An arginine, long and positively charged, sits on a strand in the binding site of this target, a PRC-barrel domain-containing protein from Alphaproteobacteria. The binder is a nanobody. Every structure and outcome here comes from computer prediction, with nothing measured in the lab.

Target sequence: MTDGLTKSADVLGRRLLGHDAVKLGVVREMFLDLETGQIAFLIVEGGGLLGGSGKFQPVPWAAVRHDVVGGHFQIAMAKDAFKAAPAYDREQLGAAGYAWSEQSARFFADLGDGLQPTVAG

Starting nanobody: QVQLQESGGGLVQAGGSLRLSCAASGSISSLGWIGWYRQAPGKQRELVAVISDLGIYYADSVKGRFTISRDNAKNTVYLQMDSLRPEDTAVYYCNADLKENGLIDYWGQGTQVTVSS

Predicted starting complex, target first:
Amino acid sequence: MTDGLTKSADVLGRRLLGHDAVKLGVVREMFLDLETGQIAFLIVEGGGLLGGSGKFQPVPWAAVRHDVVGGHFQIAMAKDAFKAAPAYDREQLGAAGYAWSEQSARFFADLGDGLQPTVAG
Amino acid sequence: QVQLQESGGGLVQAGGSLRLSCAASGSISSLGWIGWYRQAPGKQRELVAVISDLGIYYADSVKGRFTISRDNAKNTVYLQMDSLRPEDTAVYYCNADLKENGLIDYWGQGTQVTVSS
């Protein structure tokens, strides 16, 4: 239990890496499932533009490996595949009902459809 | 704002050693990711080793042979490469980003490492 503990503040700023450890973005926020006490989504700001575009890509926690690159996160996707993930601004992320959550889960499930259940692949 | 300069590359026989240096023009204490990537001809750039505020990471292909370290007083990060193999032949790049904004990547110009069999 204690080996997996970290402060929530220490999760923010961690990098999300793709296949072959290419940097995809930086974690800016987490959504928690209060029913289970688990992280539901990481909210990732993608690179490429200085200062960011104001768009964020939610990534379901189930798709994330956290024990790989020195405590940074990894997802088993190529950078080009990740760029196609749905992206939202802060107003959309905060909108009641969190409709983006189903769209995000479907995107990552569709790419992994027929894959082994290991999220880190 | 930050400039990175690699040095220490060269030609070496298999089984030999090299030490790469990455000198930063600004304080390396403000950096949140300091690492080495490499790129062989015709291949994609790959991560070799990283120092971050979360710790040190090595790619599986170099574990036990390469050691990353930093010297804050000299604003320099080192990659000690031992037991070199021909497949380690590549251009090695130093890469860094800021603690507060990991979206901005700084890259050095690269240094060639050639390992002859």
């Amino acid at each position: 239990m204690t080996d997996g503990l970290t402060k929530s503040a220490d999760v923010l700023g961690r990098r999300l890496l793709g296949h072959d450890a290419v940097k995809l973005g930086v974690v800016r926020e987490m959504f928690l499932d209060l029913e289970t006490g688990q992280i539901a989504f990481l909210i990732v700001e993608g690179g490429g533009l200085l200062g960011g575009s104001g768009k964020f890509q939610p990534v379901p926690w189930a798709a994330v490996r956290h024990d790989v690159v020195g405590g940074h996160f990894q997802i088993a996707m190529a950078k080009d595949a990740f760029k196609a993930a749905p992206a939202y601004d802060r107003e959309q992320l905060g909108a009641a009902g969190y409709a983006w959550s189903e769209q995000s889960a479907r995107f990552f499930a569709d790419l992994g459809d027929g894959l082994q259940p290991t999220v880190a692949g | 704002q930050v400039q990175l300069q690699e040095s220490g590359g060269g030609l070496v026989q298999a089984g030999g050693s090299l030490r790469l240096s990455c000198a930063a023009s600004g304080s390396i204490s403000s950096l949140g990711w300091i690492g080495w990537y490499r790129q062989a001809p015709g291949k994609q750039r790959e991560l070799v080793a990283v120092i971050s505020d979360l710790g040190i990471y090595y790619a599986d292909s170099v574990k036990g042979r390469f050691t990353i370290s930093r010297d804050n007083a000299k604003n320099t990060v080192y990659l000690q490469m031992d037991s070199l193999r021909p497949e380690d032949t590549a251009v090695y790049y130093c890469n860094a980003d800021l603690k507060e904004n990991g979206l901005i990547d700084y890259w050095g110009q690269g240094t060639q490492v050639t390992v002859s069999s």

Residues are numbered sequentially along each chain, with no antibody numbering scheme. At the start, the nanobody's CDR1 lays Trp33 against the target's Arg15, Leu17, Lys23 and His72. CDR2 meets the target loop running from Val68 to His72, while CDR3 offers aspartates to the target's Arg15 and Lys23. Every swap is in the nanobody, and each mutant is compared with the reference, the best design so far.

Claim: the Ser52 to Thr mutant, altered in CDR2, is a better predicted binder than the starting design. Agree or disagree?

Result: Agree, and it becomes the reference. Serine packs against the target's His72 and hydrogen-bonds to it, whereas threonine only grazes target Gly70 and Gly71. The pose shifts: the nanobody's Trp33 now hydrogen-bonds to His72, and its Asn95 and Asp97 gain a hydrogen bond and packing, respectively, with target Arg15. Some packing on the target's Arg14, Leu17 and Val69 is lost. The benefit probably comes from this reseating.

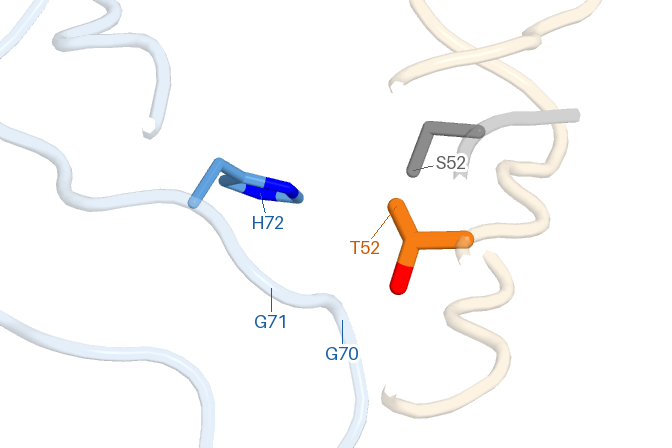
Ser52 to Thr beside target Gly70, Gly71 and His72, with the old side chain gray, the new one orange and target residues blue. Dashes in these pictures mark polar contacts in a single prediction; some don't hold up in repeat predictions, and the text doesn't count them.

Suppose Leu54 to Tyr were present in CDR2. Would the predicted binding become poorer?

Result: No, it is about as good as before, and the reference stays. Both side chains rest against the target's helical Asp10, so the ring seems to add little. A new hydrogen bond from the nanobody's Tyr37 to target Arg15 brings no clear gain.

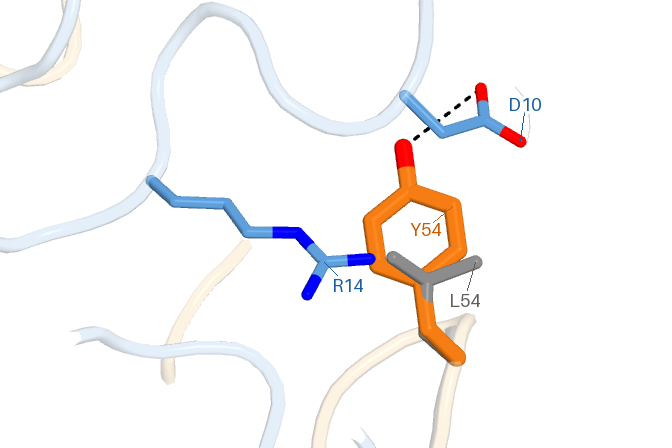
Leu54 to Tyr, with target Asp10 and Arg14.

Is Asn101 to Trp, in CDR3, harmful or helpful to the modelled complex?

Result: Harmful, so it is dropped. Asparagine hydrogen-bonds to the target's Arg28, while tryptophan finds no lasting partner. The nanobody also loses Trp33's hydrogen bond to target His72 and Asp105's salt bridge to target Lys23. A small polar side chain appears to suit this spot better.

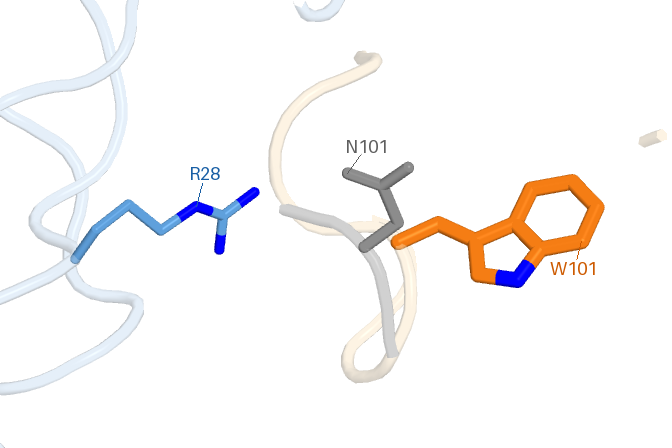
Asn101 to Trp, with target Arg28.

Claim: combining Tyr57 to Asn, Gly102 to Leu and Leu103 to Phe gives a better predicted binder. Agree or disagree?

Result: Disagree; it is predicted to bind far worse and is discarded. In the reference, CDR2's Tyr57 lies against target His72. The backbones of CDR3's Gly102 and Leu103 hydrogen-bond to target Lys23, and Leu103 nestles against target Val26 and Glu45. The mutant has no reliable placement. Added bulk may crowd CDR3, but no single swap can be blamed.

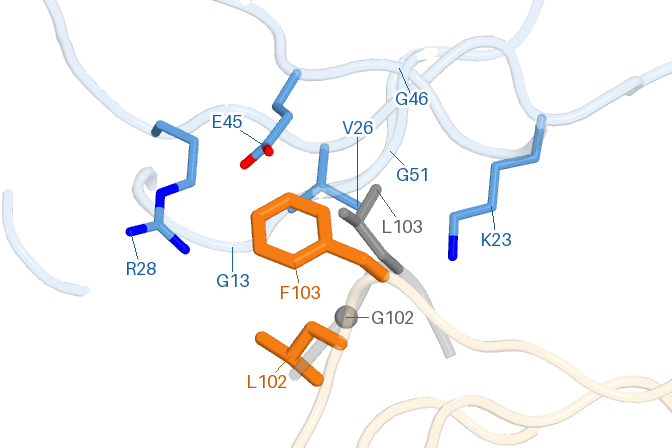
Gly102 to Leu and Leu103 to Phe, with target residues including Lys23, Val26 and Glu45.

Suppose Gly55 to Asp were present in CDR2. Would the nanobody be expected to bind more poorly?

Result: No, better, and this mutant becomes the reference. Glycine only brushes the target's Val69, while aspartate packs against target Gly70 and Gly71. The nanobody's Tyr37 also gains a hydrogen bond to target Arg15. Glycines leave a loop's backbone exposed, which plausibly lets a short side chain settle close.

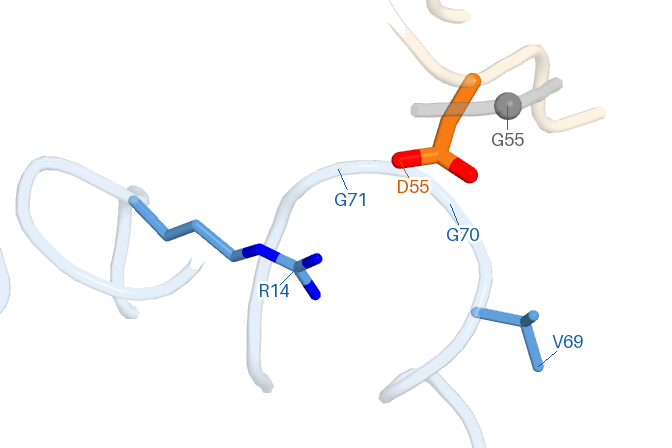
Gly55 to Asp, with target Arg14, Val69, Gly70 and Gly71.

Is the combination of Leu54 to Phe, Tyr57 to Leu and Asn101 to Ser harmful or helpful to the predicted complex?

Result: Very harmful, and none is kept. Phe54 scarcely reaches the target's Asp10, and Leu57 keeps target His72 but loses Gly70. Ser101 holds target Arg28 through a backbone hydrogen bond. The nanobody's Trp33 and Tyr37 also lose their hydrogen bonds to the target. The loosening is widespread and cannot be assigned to one swap.

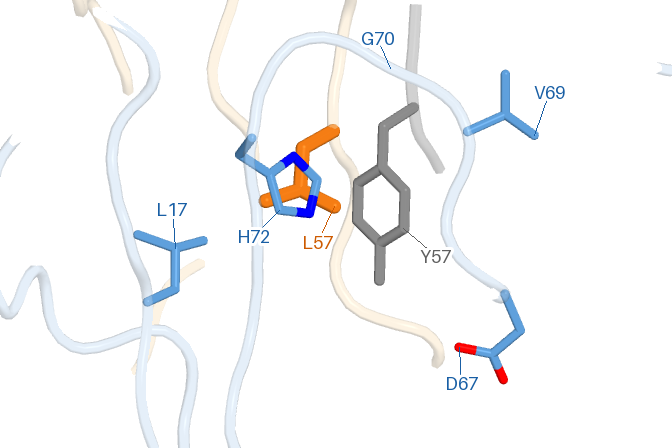
Tyr57 to Leu, with target residues including Val69, Gly70 and His72.

Claim: the Lys99 to Gly mutant, altered in CDR3, is a better predicted binder than the reference. Agree or disagree?

Result: Disagree; predicted binding is far worse, so lysine stays. Neither residue keeps steady contact with the target, so direct contacts do not explain this. Glycine may make CDR3 too flexible. Elsewhere, contacts rearrange, and the hydrogen bonds from the nanobody's Trp33 to target His72 and from its Tyr37 to target Arg15 disappear.

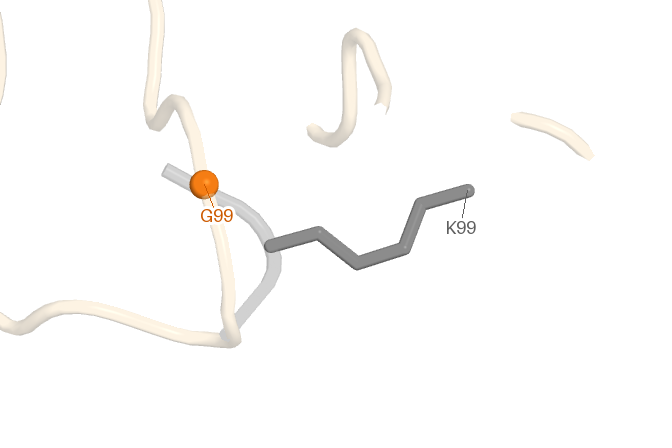
Lys99 to Gly, with the old binder laid onto the new pose and no target residue close enough to draw.

Suppose Asp53 to Arg, Ile56 to Thr and Gly102 to Pro were all present. Would predicted binding suffer?

Result: No, it improves, and all three enter the reference. In CDR2, Asp53 has no steady partner, whereas arginine forms a salt bridge with the target's Asp10. Thr56, like isoleucine, just skims target Gly70. In CDR3, proline preserves the backbone hydrogen bond to target Lys23 and adds packing on target Gly13 and Val26. Charge pairing and a stiffer loop could both help, but their shares are unknown.

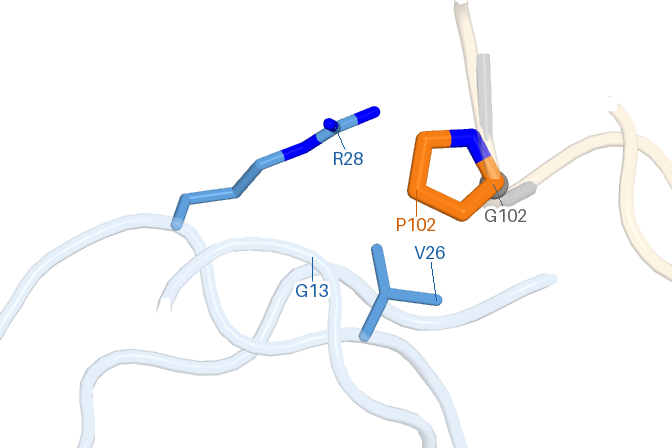
Gly102 to Pro, with target Gly13, Val26 and Arg28.

Is Asp105 to Gly, in CDR3, harmful or helpful to the computed complex?

Result: Harmful, so aspartate stays. Its salt bridge with the target's Lys23 vanishes, and glycine offers nothing in return. With other contacts unchanged, the lost charge pair is the likely cause.

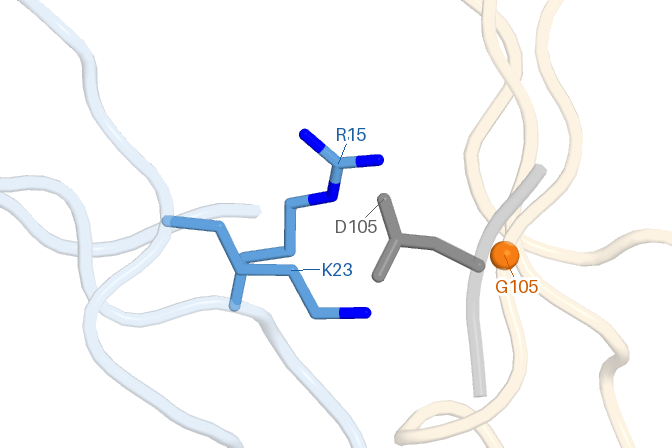
Asp105 to Gly, with target Arg15 and Lys23.

Claim: the Tyr57 to Gly mutant, altered in CDR2, is a better predicted binder. Agree or disagree?

Result: Disagree; it is about equal, and the reference stands. The ring's packing on target His72 gives way to faint contact with target Val69 and Gly70, while the nanobody's Leu103 picks up target Gly51. The ring appears dispensable here.

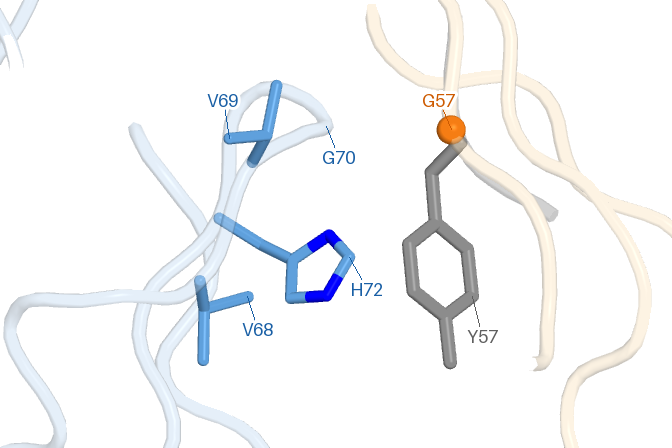
Tyr57 to Gly, with target Val68, Val69, Gly70 and His72.

Suppose Asp97 to Tyr were present in CDR3. Would this be a poorer binder in the prediction?

Result: Yes, far poorer, and the swap is rejected. Aspartate lies against the target's Arg15 and forms salt bridges with both it and Lys23. With tyrosine, no trustworthy pose emerges. A large neutral ring presumably cannot replace a compact negative charge between these positive side chains.

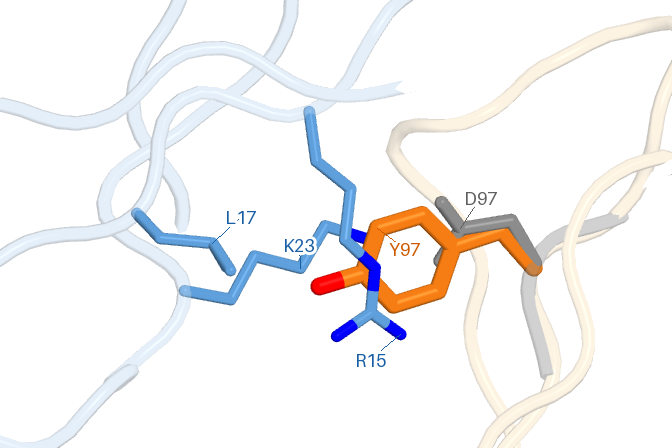
Asp97 to Tyr, laid onto the earlier design's pose, with target Arg15, Leu17 and Lys23.

Is Val50 to Leu, in CDR2, harmful or helpful to the modelled complex?

Result: Very harmful, so valine remains. It makes only glancing contact with the target's His72, yet the leucine mutant cannot be placed with confidence. That slight contact explains little; the longer side chain may disturb the nanobody's own binding surface.

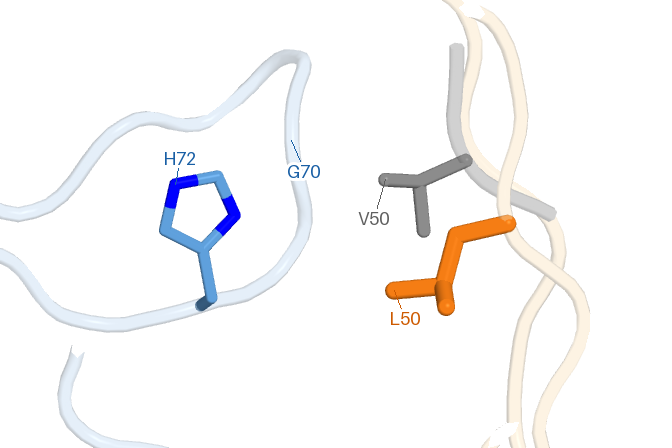
Val50 to Leu, with target Gly70 and His72.

Claim: combining Trp33 to Ala, Leu54 to Ala and Leu103 to Asp gives a better predicted binder. Agree or disagree?

Result: Disagree; it is predicted to be far worse, has no dependable pose and is set aside. The swaps remove side chains from all three CDRs that cover the target's Arg15, Asp10 and Val26, respectively. Asp103 would also bring negative charge near target Glu45. Any of these could contribute.

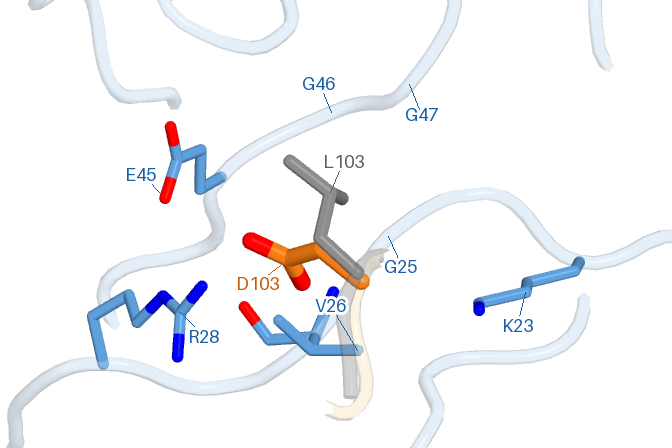
Leu103 to Asp, laid onto the earlier design's pose, with target residues including Lys23, Val26 and Glu45.

Suppose Leu54 to Ile were present in CDR2. Would predicted binding weaken?

Result: No, it is about as good as before, and leucine is retained. Isoleucine packs against the target's Asp10 just as leucine does. Together with the tyrosine mutant, this suggests that the exact shape matters little.

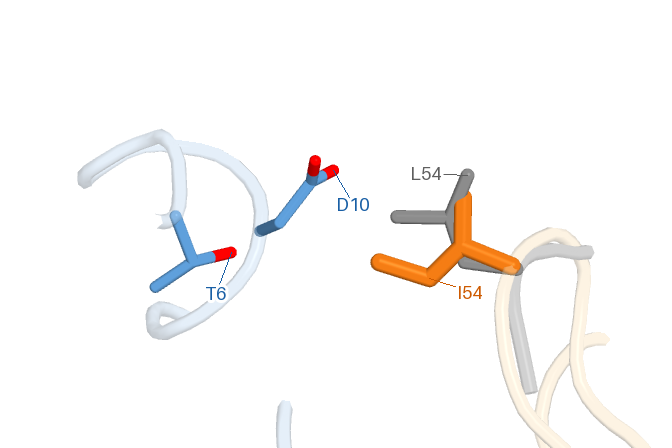
Leu54 to Ile, with target Thr6 and Asp10.

Is Asn95 to Lys, at the base of CDR3, harmful or helpful to the predicted complex?

Result: Very harmful, and it is not kept. Asparagine hydrogen-bonds to the target's Arg15, while the lysine mutant finds no convincing pose. A longer, positive side chain probably fits poorly beside the target's Arg15 and Lys23.

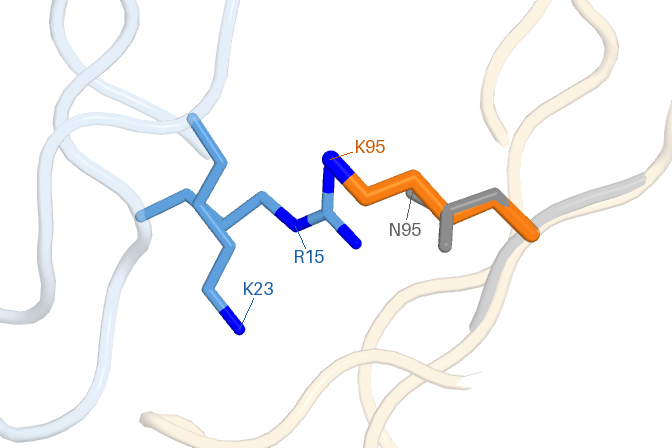
Asn95 to Lys, laid onto the earlier design's pose, with target Arg15 and Lys23.

Claim: the Asn95 to Pro mutant is a better predicted binder than the reference. Agree or disagree?

Result: Disagree; predicted binding is far worse, again without a reliable pose, so asparagine stays. Proline's side chain cannot hydrogen-bond to the target's Arg15 and may distort the backbone. Since an uncharged replacement also fails, the small polar amide itself seems to matter.

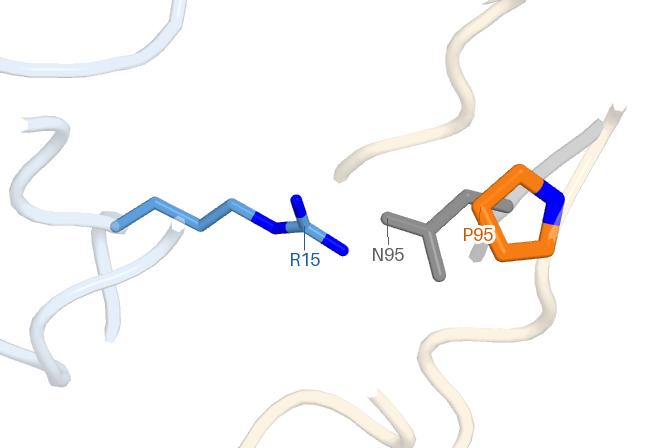
Asn95 to Pro, laid onto the earlier design's pose, with target Arg15.

Suppose Trp33 to Glu were present in CDR1. Would the nanobody be a poorer predicted binder?

Result: Yes, much poorer, and tryptophan is kept. Its ring lies against the target's Arg15 and hydrogen-bonds to target His72. Glutamate could in principle pair with arginine, but no credible pose results. The broad aromatic face is probably what this spot needs.

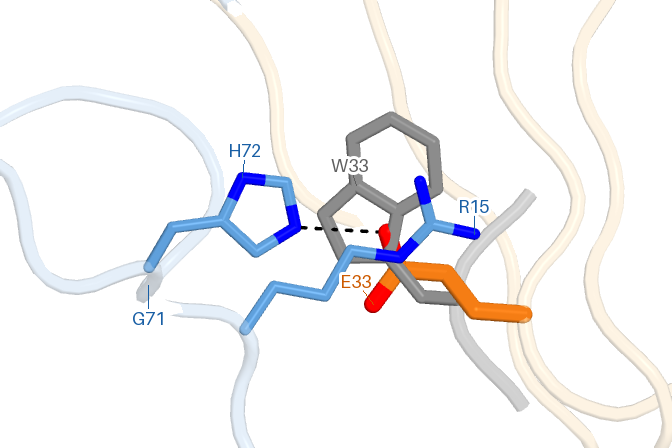
Trp33 to Glu, with target Arg15, Gly71 and His72.

Is Pro102 to Glu, in CDR3, harmful or helpful to the computed complex?

Result: Very harmful, so proline stays. Glutamate keeps the contacts with target Lys23 and Val26 and gains a salt bridge to target Arg28, but loses target Gly13. The nanobody's Trp33, Leu47 and Arg53 also lose their holds on the target's His72, Ala21 and Asp10, respectively. Proline or glycine may allow a loop shape that glutamate unsettles.

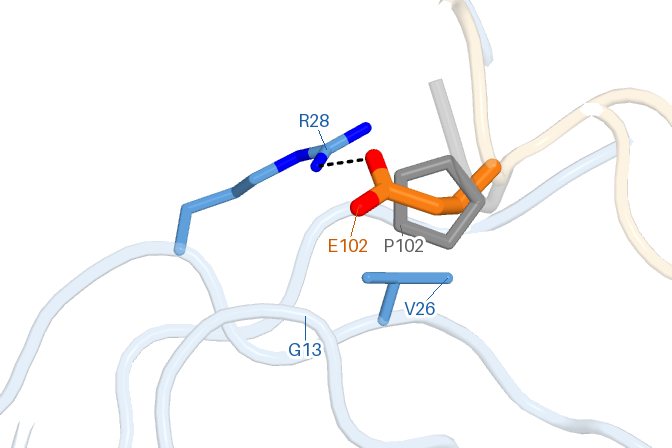
Pro102 to Glu, with target Gly13, Val26 and Arg28.

The best design overall carries Ser52 to Thr, Asp53 to Arg, Gly55 to Asp, Ile56 to Thr and Gly102 to Pro. It is predicted to bind far better than the start, with a confidently modelled interface.

Final nanobody: QVQLQESGGGLVQAGGSLRLSCAASGSISSLGWIGWYRQAPGKQRELVAVITRLDTYYADSVKGRFTISRDNAKNTVYLQMDSLRPEDTAVYYCNADLKENPLIDYWGQGTQVTVSS

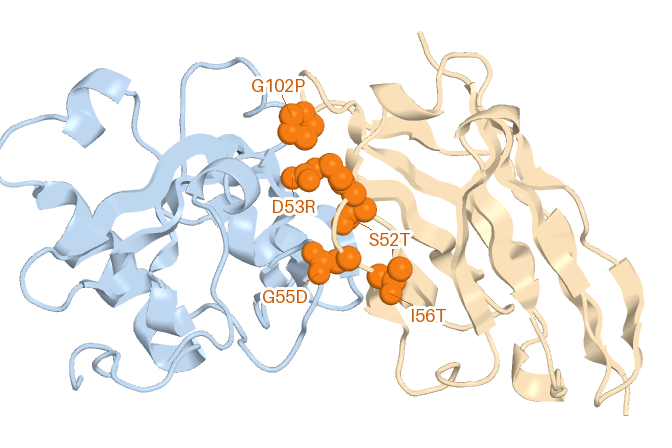
The whole final complex, with the target pale blue, the binder pale orange and side chains that differ from the start as orange spheres.

The predictions favor a binder built around the target's Arg15 and Lys23. In the nanobody, that means acidic Asp97 and Asp105, the small amide of Asn95, and aromatic Trp33 reaching from Arg15 to target His72. Further along CDR3, they favor polar Asn101 at target Arg28, with Pro102 and Leu103 covering target Val26 and offering their backbones to Lys23.

In CDR2, the favored set includes Thr52, Asp55 against the target's glycine-rich loop, and Arg53 opposite target Asp10, though Arg53 is tested only alongside other swaps. Nanobody positions 54 and 57 tolerate some variation. The framework adds Tyr37 and Leu47 at target Ala21, and Gln44 at target Asp20.

The predictions argue against removing the nanobody's acidic anchors, putting positive charge at position 95, adding bulk at 50 or 101, or placing glycine at 99. They also disfavor trading Trp33 or Pro102 for glutamate, even with a target arginine close by.